Side-chain swaps in a nanobody designed against RegA

The surface covered by this nanobody (VHH) took in parts of two helices and the neighbouring strands of RegA, the photosynthetic apparatus regulatory protein from Fundidesulfovibrio. The target sequence may represent a single domain of the protein. All structures were computed, as was the direction of every change in binding, and none was checked by experiment.

Target: MQQEPIELLVVDDETPVRLSLAAYLEDEGFRVRTAESAEQAISSATEHPPVLAVVDLRLPGMDGASLILELAKRLPGMKFLIHTGSTKFSLSDDLKSAGLDDSQVFFKPVLDMGDMAAKILQLVQGPTR

Starting binder: QVQLVESGGGLVQAGDSLRVSCAGSGFTFSIYAMGWFRQAPGKEREFVASISSEGIIYYADSVRGRFTISRDNAESMMYLQMNSLKPEDTAVYYCAAANGWTVRMLRPEFADYWGQGTQVTVSS

Predicted starting complex, target first:
């Protein structure tokens, strides 16, 4: 069954950004939860695993890159997007080894949010949709 | 097992206030969107109010200004304070929960769990 809502987790400590992104993705038909910290994201994802997380790299305490690595270890098969304001960011070897590539990095502000929704569908449904 | 249990319904007179409650168990309450719906005899179930995990609140136009939704995540409770009750508010009130739907209004087709309902009757 390919028609069930895709469950997403949005992780960002900046409330306006977190809620705006969640609202957009919910309007696109995704079922979205939010977290404001890495600790909250781990707790939420462990209780009810999302299919994909959109993660801001700057988080209080554990940073977003460390969060992605931890979730990938705990929940094999989970997909990720990075949503970052750090315009000089490039993927570390650890993140590449976890399965991320440059197409999974979205720099704030995202000029066409449809690109993010399309990437989510590609990652979740695979190339042969 | 997930359970939602409503309580606090009853018979009151027009103009009175009443508070209904919903107790949740078997899930992590704080990550769920919660809502109140109601159904009068012979009518379809209708939206009353919802409160998301981020605290975003929506009200039906017919209750705005009279009803207040709230939640207590520590106690796994949701409440609906109903003031200035009218005979038109007579219905079975249902608690609903959904994982996700953090910003938008909880719609009944997306609720994962429902309570059994509590009767509110407002006499004229």
């Amino acid at each position: 069954m390919q028609q069930e809502p895709i469950e997403l987790l949005v992780v960002d400590d900046e409330t306006p950004v977190r809620l705006s992104l969640a609202a957009y993705l919910e309007d696109e038909g995704f079922r979205v939860r939010t977290a404001e910290s890495a600790e909250q994201a781990i707790s939420s994802a462990t209780e009810h695993p999302p299919v994909l997380a959109v993660v801001d790299l700057r988080l209080p305490g554990m940073d977003g890159a460390s969060l992605i690595l931890e979730l990938a270890k705990r929940l094999p098969g989970m997909k990720f997007l990075i949503h970052t304001g750090s315009t000089k960011f490039s993927l570390s070897d650890d993140l590449k080894s976890a399965g991320l590539d440059d197409s999974q990095v979205f720099f704030k502000p995202v000029l066409d949010m449809g690109d993010m929704a399309a990437k989510i569908l590609q990652l979740v449904q695979g190339p042969t949709r | 097992q997930v359970q939602l249990v409503e309580s606090g319904g009853g018979l009151v007179q027009a103009g009175d206030s009443l508070r209904v409650s919903c107790a949740g168990s078997g899930f992590t309450f704080s990550i769920y969107a919660m809502g109140w719906f109601r159904q009068a005899p012979g009518k379809e179930r209708e939206f009353v109010a919802s409160i998301s995990s981020e605290g975003i609140i929506y009200y039906a136009d017919s209750v705005r200004g009279r009803f207040t939704i709230s939640r207590d995540n520590a106690e796994s409770m949701m409440y609906l304070q109903m003031n200035s009750l009218k005979p038109e508010d007579t219905a079975v009130y249902y608690c609903a929960a959904a994982n996700g739907w953090t910003v938008r209004m909880l719609r009944p087709e997306f609720a994962d769990y429902w309570g059994q309902g509590t009767q509110v009757t407002v006499s004229s």

Residues were numbered sequentially along each chain, without an antibody numbering scheme. On the target, one helix presented Arg18, Leu19, Ala22, Ala23, Glu26 and Asp27, an adjacent strand ran from Arg31 to Thr34, and Glu47 and His48 lay at the far side. The binder's CDR3 spanned the helix and strand, with CDR2 near Leu19 and CDR1 near Glu47. Each mutant carried one swap made in the running best, initially the starting binder, and was compared with it.

The first mutant, p.Asp112Asn, altered a CDR3 residue that formed a salt bridge with target Arg31. When this swap was put into the binder, predicted affinity fell, and the starting design was kept. Asn112 only grazed target His48, although binder Phe110 now leaned on Arg31. Asparagine has nearly the shape of aspartate without the charge, so the lost ion pair was the likely cause.

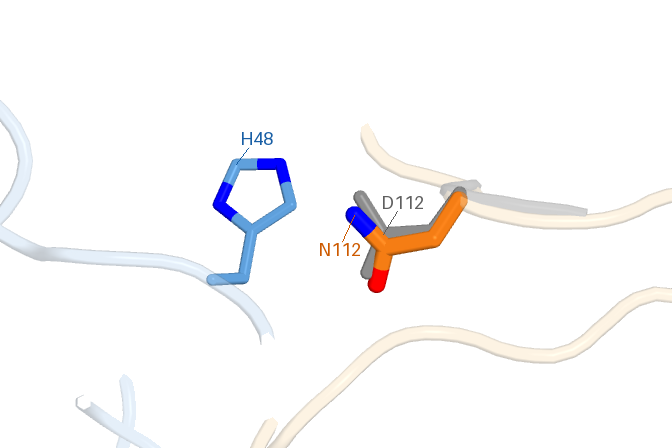
The p.Asp112Asn swap near target His48, with the old binder laid onto the new pose, the old side chain in gray, the new one in orange and target residues in blue. In every panel, a dashed line is a polar contact in that particular model; the text counts only contacts that most of the models share.

In CDR3, p.Arg104Lys replaced an arginine that lay against target Ala23 and Glu26, hydrogen-bonded to Glu26 through its backbone and formed a salt bridge with Asp27. By the model's reckoning, this mutant was a stronger binder, and it became the running best. Lys104 kept the backbone bond, added a hydrogen bond to the main chain of Glu26 and rested against Glu26 and Asp27. Lysine's compact, positive tip may have fitted this acidic end of the helix better than a broad guanidinium group.

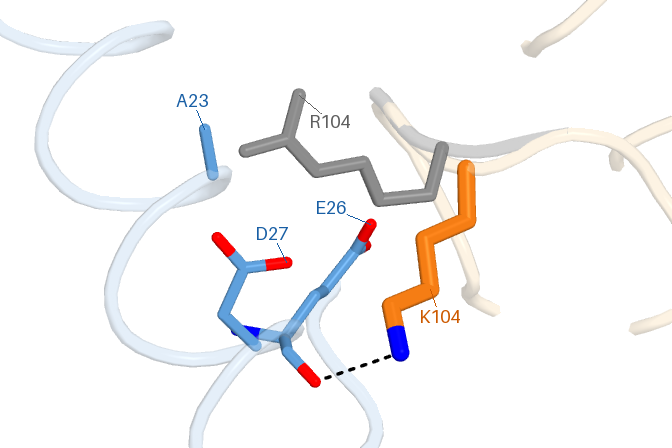
The p.Arg104Lys swap beside target Ala23, Glu26 and Asp27.

The neighbouring swap, p.Val103Leu, enlarged a residue that sat on target Ala22 and Ala23 and bonded to Glu26 through its backbone. With this change, computed binding went down sharply, and valine stayed. Leu103 kept those contacts and also reached target Leu19, but binder Lys104 lost its backbone bond to Glu26 and binder Asn99 lost its packing against His48. The longer side chain probably displaced the loop from the shallow alanine patch.

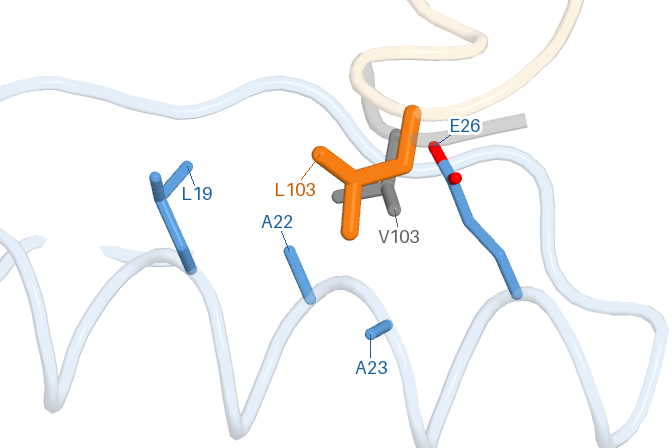
The p.Val103Leu swap with target Leu19, Ala22, Ala23 and Glu26.

In CDR2, p.Ser53Thr added a methyl group to a serine that only brushed target Thr34. Modelled engagement of the target waned markedly, and the swap was dropped. Thr53 had no stable contact with the target, and binder Trp101 lost its main-chain pairing with target Val32. The extra bulk may have disturbed the neighbouring CDR3.

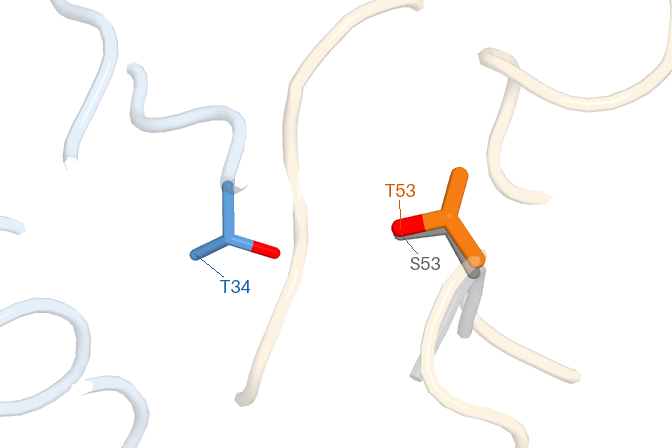
The p.Ser53Thr swap near target Thr34.

The p.Phe110Gln mutant changed a CDR3 residue whose backbone hydrogen-bonded to target Arg31. In the calculations, it appeared to compromise binding severely and was set aside. Gln110 made only a glancing contact with Arg31. Because glutamine offers the same backbone, the effect was presumably indirect, with the hydrophobic side chain having helped to hold the loop in shape.

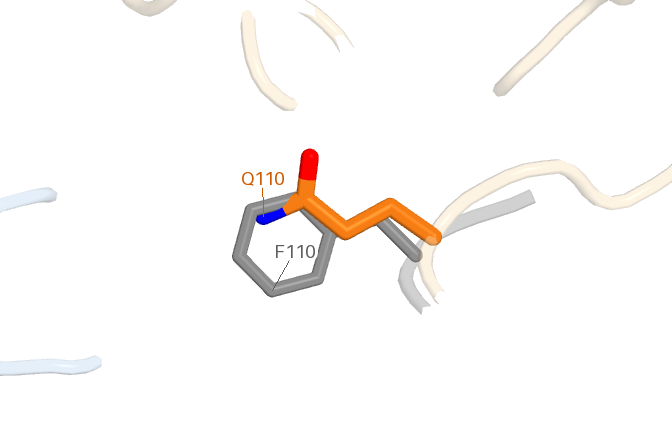
The p.Phe110Gln swap, with no target residue close enough to be drawn.

Binder Ser53, with its faint contact to target Thr34, was next changed by p.Ser53Leu. This swap probably impaired binding, according to the prediction, and serine was retained. Leu53 skimmed target Val32 and Arg33, and binder Ile31 gained contact with Arg33, but binder Thr28 lost a backbone bond to Glu47 and binder Trp101 came away from target Pro5. Both replacements suggested a preference for a small residue, although size did not explain why threonine cost more.

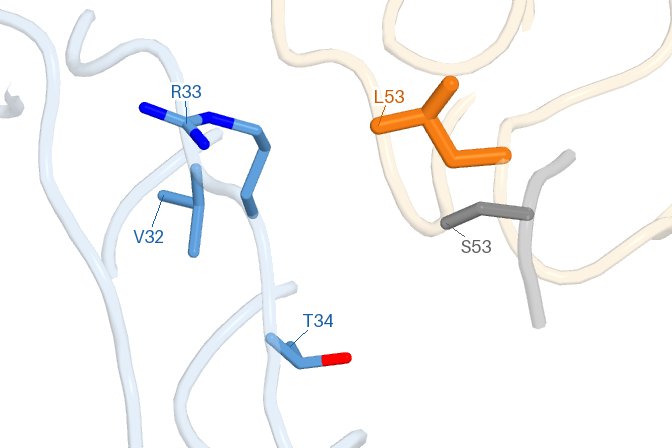
The p.Ser53Leu swap near target Val32, Arg33 and Thr34.

The p.Val103Phe swap placed an aromatic ring where the binder's valine had met target Ala22, Ala23 and Glu26. Once it was introduced, predicted affinity fell steeply, leaving the running best unchanged. Phe103 kept Ala23 and the backbone bond to Glu26 but lost Ala22. As with leucine, the flat helical surface seemed to offer no room for a larger hydrophobic group.

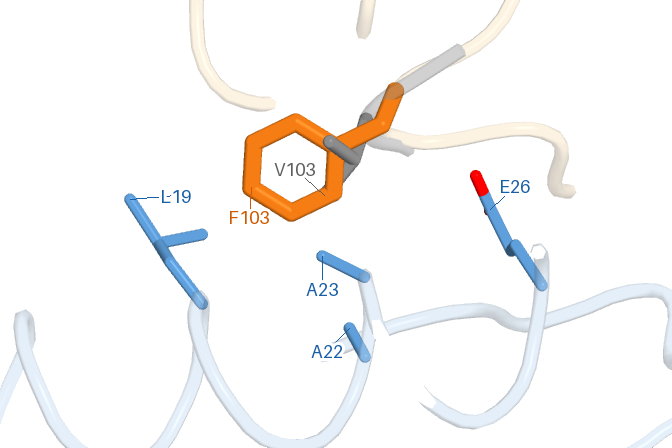
The p.Val103Phe swap with target Leu19, Ala22, Ala23 and Glu26.

In CDR3, p.Asn99Arg replaced a residue that bonded to target Arg31 through its backbone, hydrogen-bonded to Arg33 and lay against Arg33 and His48. The model judged this mutant a stronger binder, and it became the running best, carrying both Arg99 and Lys104. Arg99 kept the backbone bond and the packing, gave up the hydrogen bond to Arg33, and gained a salt bridge with target Glu7 and a hydrogen bond to His48. Reaching these partners apparently outweighed bringing a positive charge close to target Arg31 and Arg33.

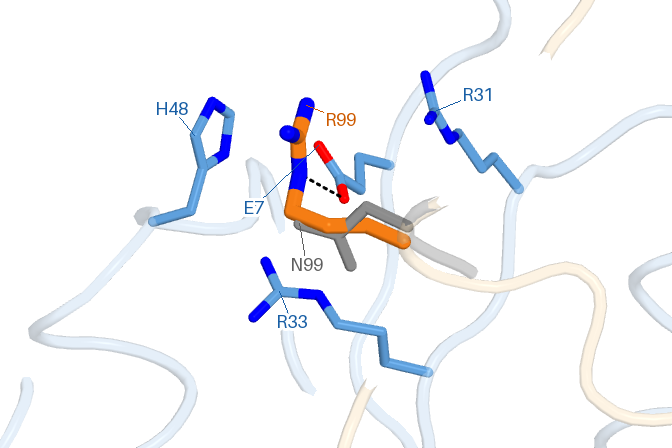
The p.Asn99Arg swap among target Glu7, Arg31, Arg33 and His48.

In CDR1, p.Ile31Leu exchanged a residue resting on target Ser44 for its isomer. Computed binding stayed about where it was, and isoleucine was kept. Leu31 rested on Ser44 too, suggesting that this peripheral contact was indifferent to where the side chain branched.

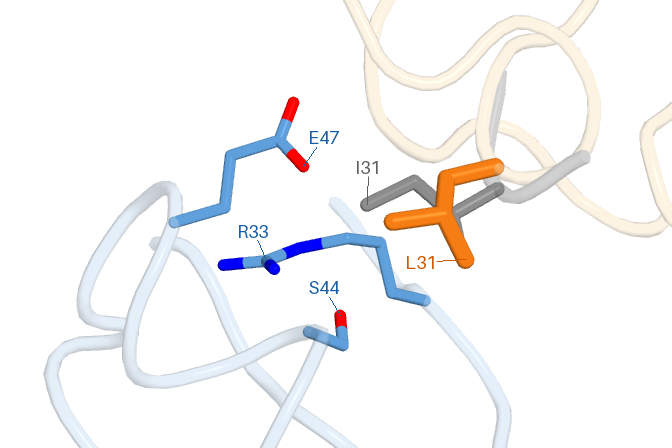
The p.Ile31Leu swap near target Arg33, Ser44 and Glu47.

The p.Gly100Trp mutant altered a CDR3 glycine that lightly touched target Glu26, Arg31, Val32 and Arg33. Predicted engagement weakened greatly, and glycine stayed. Trp100 spread over target Glu7, Leu8, Arg31, Arg33, His48, Pro49 and Pro50, hydrogen-bonded to His48 and paired with the main chain of Val32. However, binder Trp101 lost its contact with Pro5 and its backbone bond to Glu26. The added surface probably came at the price of a distorted loop, which may have relied on glycine's small size or flexibility.

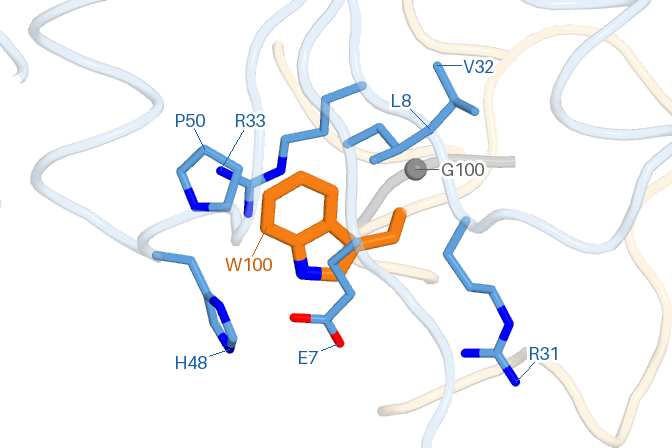
The p.Gly100Trp swap with target Glu7, Leu8, Arg31, Val32, Arg33, His48 and Pro50.

The p.Phe110Leu swap changed a binder residue that by then only grazed target Arg31. It appeared to be roughly neutral in the model and was not adopted. Leu110 likewise grazed Arg31, while binder Arg99 gained packing against target Glu7. Set beside the glutamine result, this suggested that the position needed hydrophobic character but not an aromatic ring.

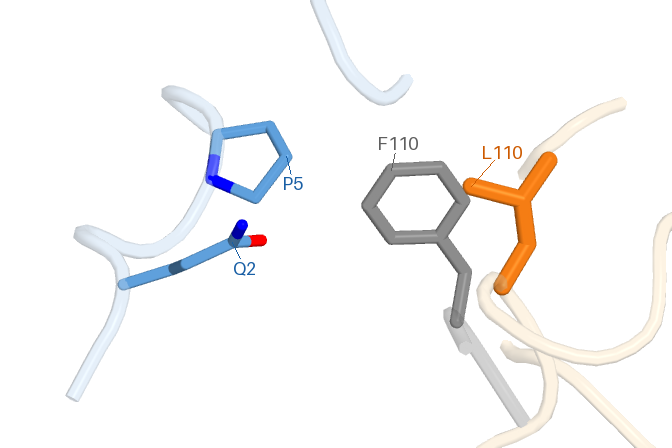
The p.Phe110Leu swap near target Gln2 and Pro5.

With p.Asp112Leu, a hydrophobic residue replaced the binder's salt-bridge partner for target Arg31. The prediction was that this probably impaired binding by a wide margin, so aspartate remained. Leu112 scarcely met Arg31, and binder Arg99 lost its backbone bond to that residue. Both swaps here removed the charge, and leucine may have fared worse because it also offered nothing polar to the arginine.

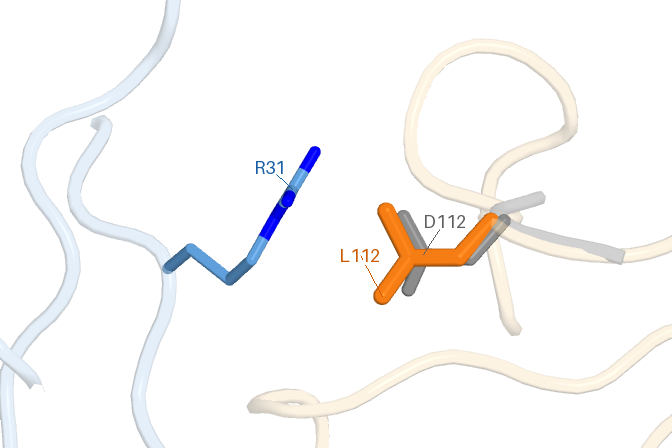
The p.Asp112Leu swap beside target Arg31.

In CDR3, p.Thr102Asp changed a threonine that bonded to target Glu26 through its backbone, hydrogen-bonded to the main chain of Val32 and lay against Thr34. When the swap was made, expected affinity dropped sharply, and it was discarded. The mutant could not be placed reliably on the target, so its contacts were unknown. Plausibly, aspartate could not replace the hydroxyl as a hydrogen-bond donor and brought a negative charge too near Glu26.

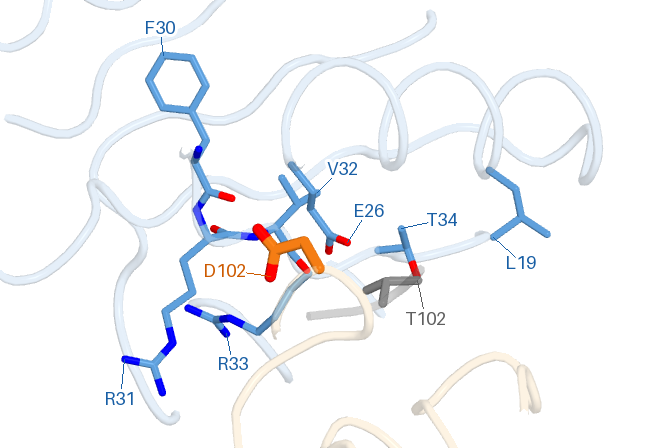
The p.Thr102Asp mutant laid onto the earlier design's pose, with target Leu19, Glu26 and Phe30 through Thr34.

In CDR1, p.Thr28Ser trimmed a residue that hydrogen-bonded to target Glu47 through both backbone and side chain. By the model's estimate, the mutant bound about as well as the running best, which was kept. Ser28 touched Glu47 without those bonds, and binder Ile31 gained contact with target Arg33. The bonds at this edge may have contributed little, or the new contact may have offset them.

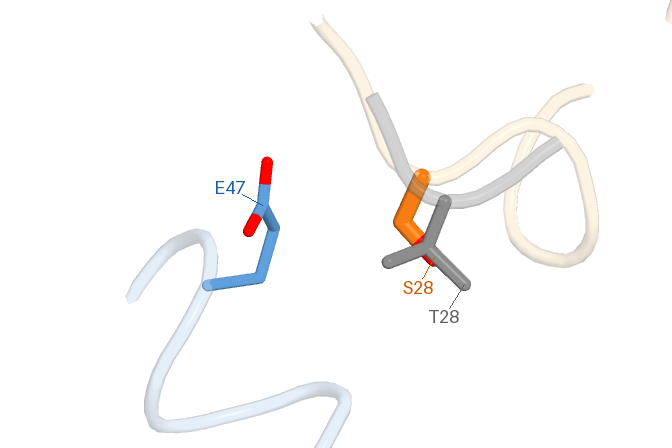
The p.Thr28Ser swap beside target Glu47.

Also in CDR1, p.Tyr32Pro replaced a tyrosine in marginal contact with target Glu47. Modelled binding went down steeply, and tyrosine was retained. Pro32 made no lasting contact with the target, and the interface shifted. Binder Phe29 reached target Ser43 and binder Thr102 gained contacts with Ala22 and Val32, while binder Trp101 lost its backbone bond to Glu26 and binder Val103 left Ala22. Proline's constrained backbone, or the loss of the aromatic ring, probably altered how CDR1 supported CDR3.

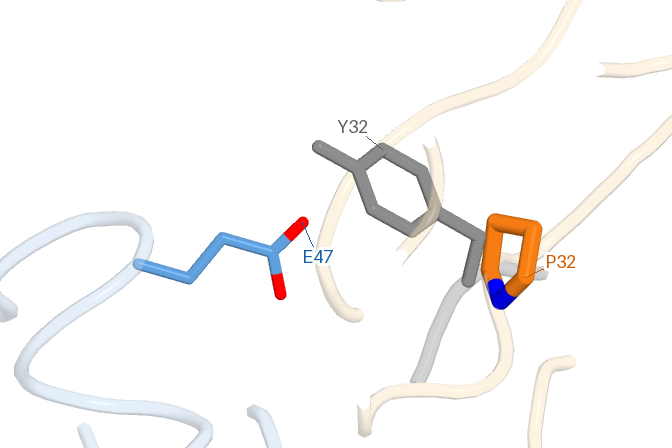
The p.Tyr32Pro swap near target Glu47.

The p.Trp101Tyr swap changed a CDR3 residue that covered target Pro5, Glu26, Phe30 and Arg31 and made backbone bonds to Glu26 and Val32. Predicted engagement persisted essentially unchanged, and tryptophan stayed. Tyr101 kept only the backbone bond to Glu26 and the packing against Arg31. A smaller aromatic ring seemed to suffice, although the contacts did not explain why the losses cost so little.

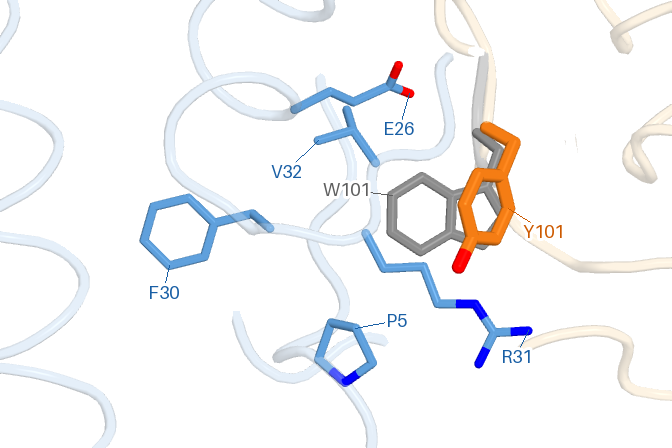
The p.Trp101Tyr swap with target Pro5, Glu26, Phe30, Arg31 and Val32.

The best design overall carried p.Arg104Lys and p.Asn99Arg and was predicted to bind far better than the starting nanobody. Its interface was modelled with confidence, and in it binder Lys104 also formed a salt bridge with target Asp27.

Final binder: QVQLVESGGGLVQAGDSLRVSCAGSGFTFSIYAMGWFRQAPGKEREFVASISSEGIIYYADSVRGRFTISRDNAESMMYLQMNSLKPEDTAVYYCAAARGWTVKMLRPEFADYWGQGTQVTVSS

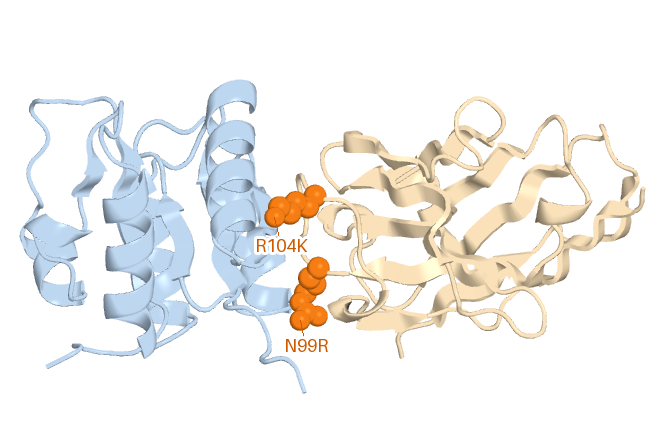
The whole final complex, with the target in pale blue, the binder in pale orange and the side chains that differ from the start as orange spheres.

Taken together, the predictions favored a binder whose CDR3 kept its backbone bonds to target Glu26, Arg31 and Val32 and placed charges beside complementary partners. On the binder, that meant a long cationic arginine at 99 to reach target Glu7 and His48, lysine at 104 by Glu26 and Asp27, and aspartate at 112 for Arg31. Between these, they favored glycine at 100, an aromatic residue at 101, threonine at 102 and a compact valine at 103 over the target's alanines, supported by a hydrophobic residue at 110 and a small serine at 53. Conservative changes at binder positions 28 and 31 were tolerated, and Glu54, which paired with target Arg18, was untested. The predictions argued against added bulk at 53, 100 or 103, an acid at 102, a polar residue at 110, loss of the charge at 112 and proline at 32. New contacts were generally a poor trade when they came with the loss of the loop's existing backbone bonds.